Scientist: The target is the copper chaperone PCu(A)C from Pseudoalteromonas xiamenensis: MFTRLFSLISLGFFTCTSFAHQGHEHEHHTDTVEAISVSHAWVREWLPGTPSTSAYFMVSNQDHHAAKLVKATVEGVGRVEMHEHIHADGMMKMQQVESVEVAPESTLAFQPGGFHLMLFEPAKPIKKGDSLKLTLYFADGDRVFTMADVKSVMEQESSHQHHH

The starting design is an 87-residue minibinder: MEEVFSYKIPGTNYSFTIKGSIKEKNGKKYRRFKITIKENGKVIKTPKVQMPYEKGYEIHVILETLLQHLELTKEEAVEVIEFLKKQ

Modelled complex:
Amino acid sequence: MFTRLFSLISLGFFTCTSFAHQGHEHEHHTDTVEAISVSHAWVREWLPGTPSTSAYFMVSNQDHHAAKLVKATVEGVGRVEMHEHIHADGMMKMQQVESVEVAPESTLAFQPGGFHLMLFEPAKPIKKGDSLKLTLYFADGDRVFTMADVKSVMEQESSHQHHH
Amino acid sequence: MEEVFSYKIPGTNYSFTIKGSIKEKNGKKYRRFKITIKENGKVIKTPKVQMPYEKGYEIHVILETLLQHLELTKEEAVEVIEFLKKQ
């Protein structure tokens, strides 16, 4: 009596490792996909002699409804204001804003020369390389947060407008 | 009346001149700056900026404007801040 055990070992080695193309691995939430997210957050390091600095980030609204940002806080910062630079009348006008609308299915950047946070009254010294919790508050009671990196005053945009 | 002041940033080829004025519209005051930025004595940029007339904003606005057009070290930016505080 011959008992033949056939081991079925799949020889299908598929080197489908093309996922390693250079993709950034993103956090995956097992429960839900958030409609509002914040990313690329950073704070310009405070300079001696100035009471304030700027912070920047990107906010994405994947919902079908506009989202209204009404407040931001930064860990260890006593007062945070939202501001906009607009180009009007041949000049750059800085204005404090009480809210910022993020259009449906869009991304809005807080960036130098546009929307930005002004940060006042740090509770303790904040230095390059620190990581601070940035929280965004929406009119509907929603909130999102991310970590913001404190960067050198020498932070440069990828623009080619400057020369030495 | 306009205020005019100039500064050569130590250790660099950069200088700037600021012409400042105060405007009023609808009962609110605003400060305007025309900033002439020079490299080796030649004008490279002339940004115009407006801000609310409030304390603590002037140095921020002027420095942000300069940083958009100039590569400054931390030490050079501090020199600019110290100059602006005297004005």

Where do they meet?

Colleague: A binder strand pairs with the target's Met92 and Met94. The binder's first helix covers the sheet around target Met118 and Phe120, and its second meets the target loop from Leu47 to Thr50. All structures and binding effects here are computed, not measured.

Scientist: The first round changes binder leucine 70, a loop residue with no steady target contact, to asparagine. Does that weaken binding?

Colleague: No, predicted binding is about unchanged. Asparagine finds no partner either, and the starting sequence remains the working design.

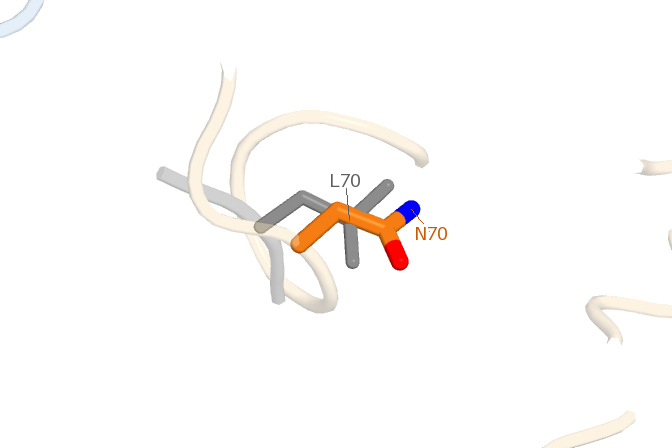
Leucine 70 to asparagine, with no target residue near enough to draw; close-ups show old side chains in gray, new ones in orange and target residues in blue. Throughout, dashed lines are the polar contacts of just the one model drawn; the discussion ignores those that don't recur across predictions.

Scientist: Leucine 67, in the binder's first helix, rests against target Arg44 and Val153. Does binding survive a change to phenylalanine?

Colleague: Yes, it is predicted to stay intact. The ring keeps the same partners, suggesting room for a larger hydrophobic group, but we keep leucine.

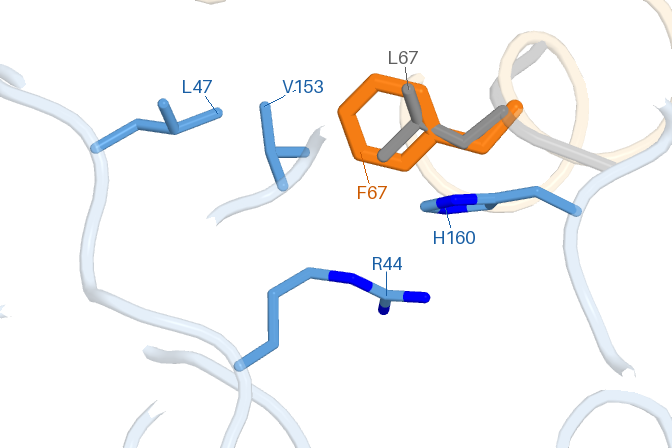
Leucine 67 to phenylalanine, with target Arg44, Leu47, Val153 and His160.

Scientist: Next is arginine 32 to asparagine, on a binder strand where arginine leans on target Met91. Does it at least equal the working design?

Colleague: It is predicted to match it, so arginine stays. The shorter asparagine hardly reaches Met91, which suggests this contact contributes little.

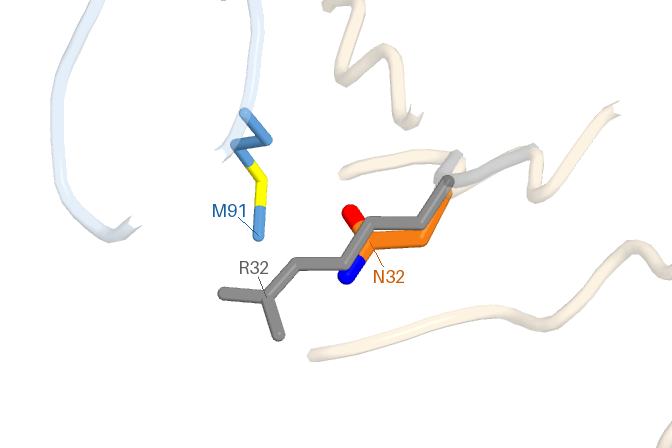
Arginine 32 to asparagine, with target Met91.

Scientist: Now binder histidine 60 goes to tyrosine and leucine 72 to serine. The histidine, in the first helix, hydrogen-bonds to target Ser54 and touches Met118; the loop leucine grazes target Val153 and Met154. Worth pursuing?

Colleague: No, predicted binding is far worse, and the model cannot place the binder reliably. Tyrosine may be too large for that spot, but either substitution could be responsible.

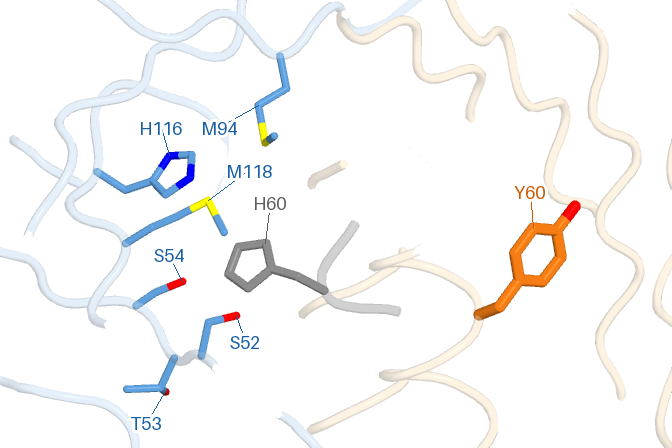
Histidine 60 to tyrosine, overlaid on the earlier pose, with target Ser54, Met94 and Met118 among its neighbours.

Scientist: Glutamate 64, in the binder's first helix, forms a salt bridge with target Arg44 and hydrogen-bonds to Ser54 and Tyr56. Is glutamine better, worse or the same?

Colleague: About the same, by prediction. Glutamine only brushes those residues, so they seem dispensable as partners in this design. Glutamate stays.

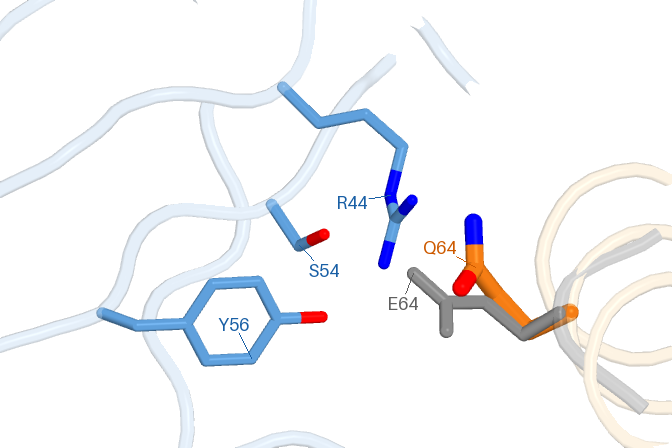
Glutamate 64 to glutamine, with target Arg44, Ser54 and Tyr56.

Scientist: Lysine 48, on the binder's pairing strand, lies against target Met91 and makes a backbone hydrogen bond with Met92. Does changing it to tyrosine weaken binding?

Colleague: No, the prediction hardly moves. Tyrosine preserves these contacts, plausibly because the pairing uses backbone atoms. We keep lysine.

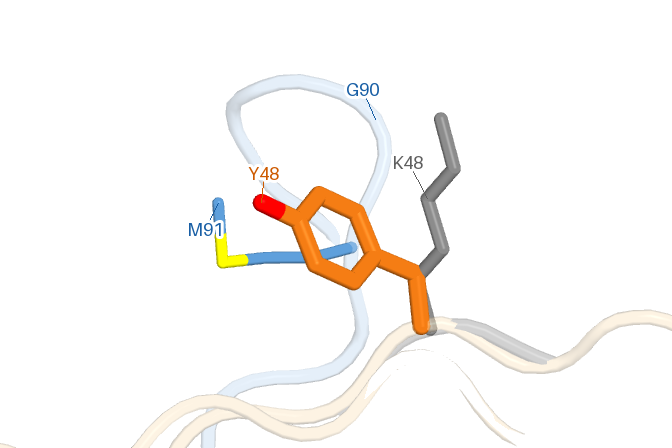
Lysine 48 to tyrosine, with target Gly90 and Met91.

Scientist: Take binder glutamate 64 to lysine with leucine 67 to tyrosine. Both original residues touch target Arg44, the glutamate through its salt bridge. Does binding survive?

Colleague: No, it is predicted to weaken greatly. The binder shifts, lysine scarcely touches the target, and tyrosine retains only target Val153. A positive charge facing Arg44 may be unwelcome, though the substitutions aren't separated.

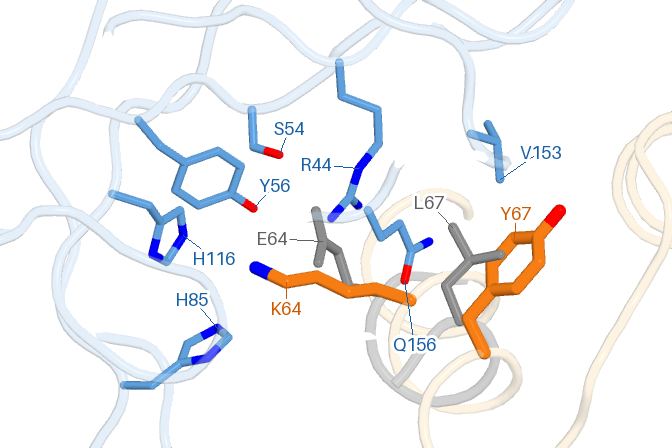
Glutamate 64 to lysine and leucine 67 to tyrosine, with target residues including Arg44, Tyr56, His85 and Val153.

Scientist: Valine 78, in the binder's second helix, sits against target Pro48. Does leucine there hold up to the working design?

Colleague: Yes, it is a predicted tie. Leucine also reaches target Leu47, but the extra hydrophobic contact brings no evident benefit, so valine remains.

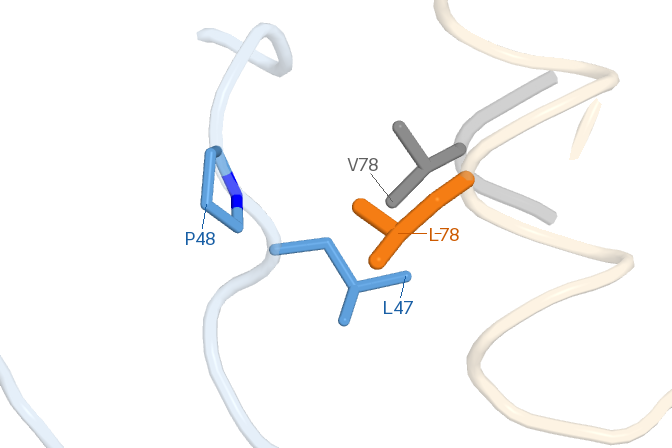
Valine 78 to leucine, with target Leu47 and Pro48.

Scientist: What about binder arginine 32 to glutamate with tyrosine 57 to phenylalanine? The arginine touches target Met91. The tyrosine, in the first helix, hydrogen-bonds to target Glu81 and nestles among His83, Met94, Met118 and Phe120. Is the pair worth pursuing?

Colleague: No, it is expected to bind worse. Phenylalanine keeps the packing but lacks the hydroxyl for Glu81, while glutamate mostly loses Met91. Since asparagine 32 was tolerated, I suspect the hydroxyl, but the charge reversal could also matter.

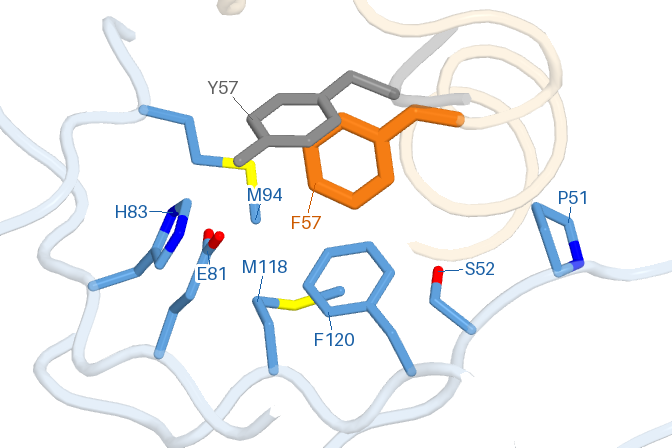
Tyrosine 57 to phenylalanine, with target residues including Glu81, His83, Met94, Met118 and Phe120.

Scientist: Glycine 56, in the binder's first helix, just skims target Pro51 and Ser52. Is glutamate better, worse or the same?

Colleague: Better, in the prediction. Glutamate forms a salt bridge with target Arg79 and lies against Phe120, apparently outweighing the nearby negative charge of target Glu81. It may also steady the helix. Binder Glu64 now hydrogen-bonds to target His85. This becomes the working design.

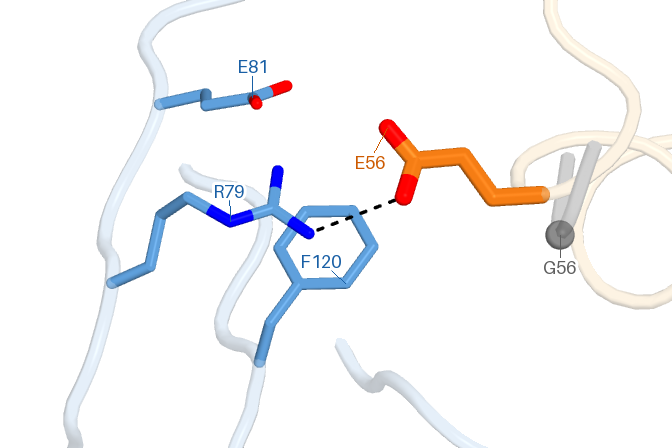
Glycine 56 to glutamate, with target Arg79, Glu81 and Phe120.

Scientist: Next come glutamate 3 to lysine, on the binder's first strand, and glutamate 71 to isoleucine, in a loop. Neither glutamate has a steady target contact. Do they weaken binding?

Colleague: No, predicted binding strengthens, and both join the working design. Isoleucine meets target His160, while lysine has no lasting partner. Binder Val49 also gains target Met92, and binder Lys85 hydrogen-bonds to the backbone of target Gly49. The added packing may help, but neither substitution can take the credit alone.

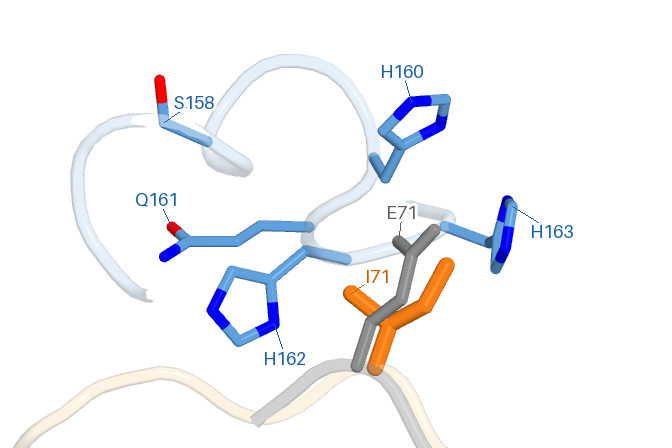
Glutamate 71 to isoleucine, with target Ser158, His160, Gln161, His162 and His163.

Scientist: Try binder glutamate 64 to glutamine again, now that the glutamate bonds to target His85. Does binding survive intact?

Colleague: No, here it is predicted to weaken. Glutamine loses His85 and only grazes target Arg44, and binder His60 slips off target Met94. The glutamate seems to matter more with its new partner, so a substitution tolerated in one design can be costly in another.

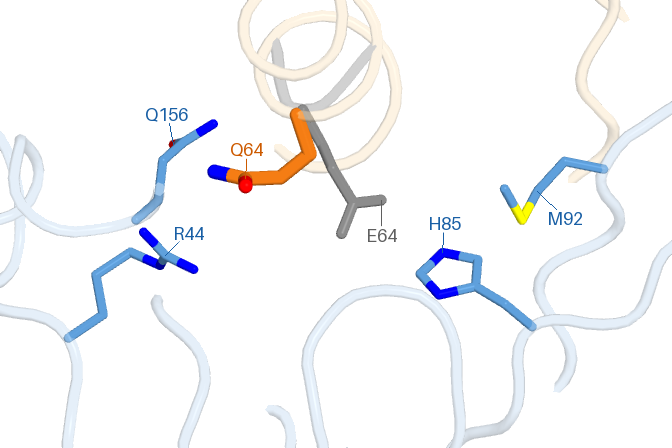
Glutamate 64 to glutamine, with target Arg44, His85, Met92 and Gln156.

Scientist: Consider binder lysine 48 to proline with isoleucine 71 to tyrosine. The lysine contacts target Met91 and Met92, and the isoleucine His160. Does this at least match the working design?

Colleague: No, it is predicted to fall far short. Tyrosine leaves His160 and merely brushes target Glu157. Proline keeps the Met91 contact and the backbone bond to Met92, though its rigid ring might strain the strand. The contacts don't settle which is to blame.

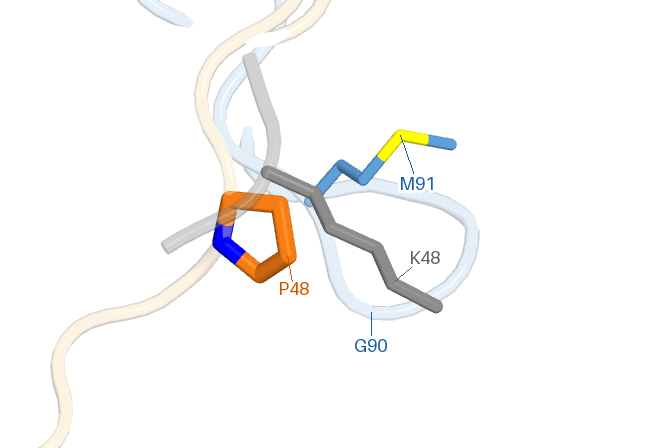
Lysine 48 to proline, with target Gly90 and Met91.

Scientist: Proline 52, on the binder's pairing strand, presses against target Met94. Is alanine worth pursuing?

Colleague: No, modelled binding is worse. Alanine hardly reaches Met94, and binder Glu64 loses its bond to target His85. Proline probably supplies useful packing and stiffness here.

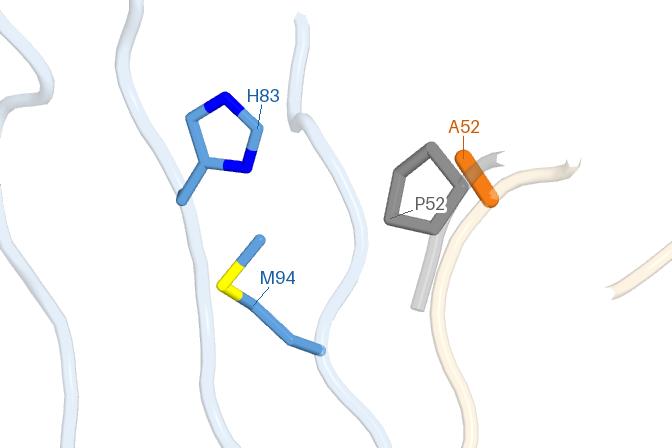
Proline 52 to alanine, with target His83 and Met94.

Scientist: Now binder lysine 38 to tyrosine with glutamine 50 to glutamate. The lysine, on a strand, has no steady target contact. The glutamine pairs through its backbone with target Met92 and Met94 and touches Lys93. Better, worse or the same?

Colleague: Worse, as computed. Tyrosine finds no partner. Glutamate keeps the pairing and adds target Met91, but forms no salt bridge with Lys93. Binder Val49, Glu56 and His60 lose some packing, which may explain the drop, though I can't assign it to either substitution.

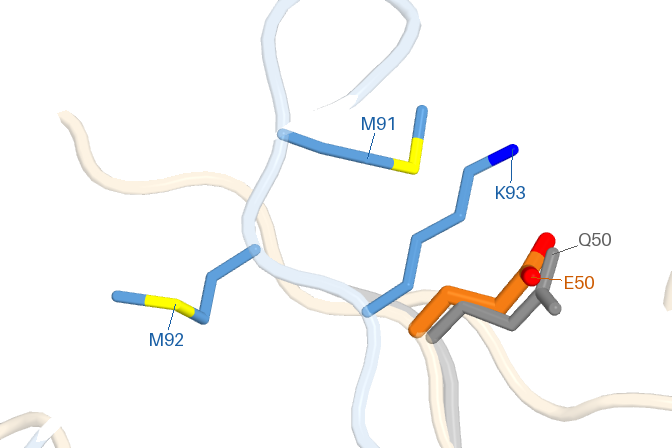
Glutamine 50 to glutamate, with target Met91, Met92 and Lys93.

Scientist: Which design comes out best overall?

Colleague: The one carrying glutamate 3 to lysine, glycine 56 to glutamate and glutamate 71 to isoleucine. It is predicted to bind far better than the start, with a confidently modelled interface: MEKVFSYKIPGTNYSFTIKGSIKEKNGKKYRRFKITIKENGKVIKTPKVQMPYEKEYEIHVILETLLQHLILTKEEAVEVIEFLKKQ

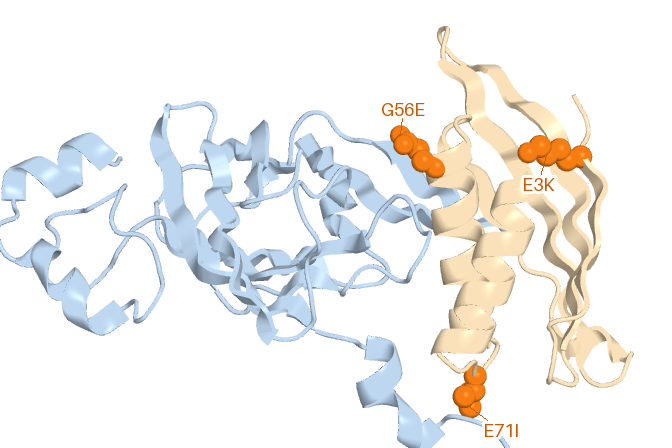
The final complex, with the target pale blue, the binder pale orange and side chains that differ from the start as orange spheres.

Scientist: So what does this target want from a binder?

Colleague: The predictions favor a strand paired with target Met92 and Met94 through binder positions 48 and 50, with proline at 52 covering Met94. In the first helix, they favor glutamate at 56 for target Arg79, tyrosine at 57 for Glu81 and the neighbouring hydrophobic patch, histidine at 60 against Met118, and glutamate at 64 for His85. Hydrophobic side chains at binder 78 and 81 cover the target loop around Leu47, and isoleucine at 71 may help at His160.

They argue against alanine at binder 52, or glutamine at 64 once target His85 is engaged. Proline at 48, glutamate at 50, phenylalanine at 57, tyrosine at 60 and lysine at 64 also warrant caution, although each appeared only alongside another substitution.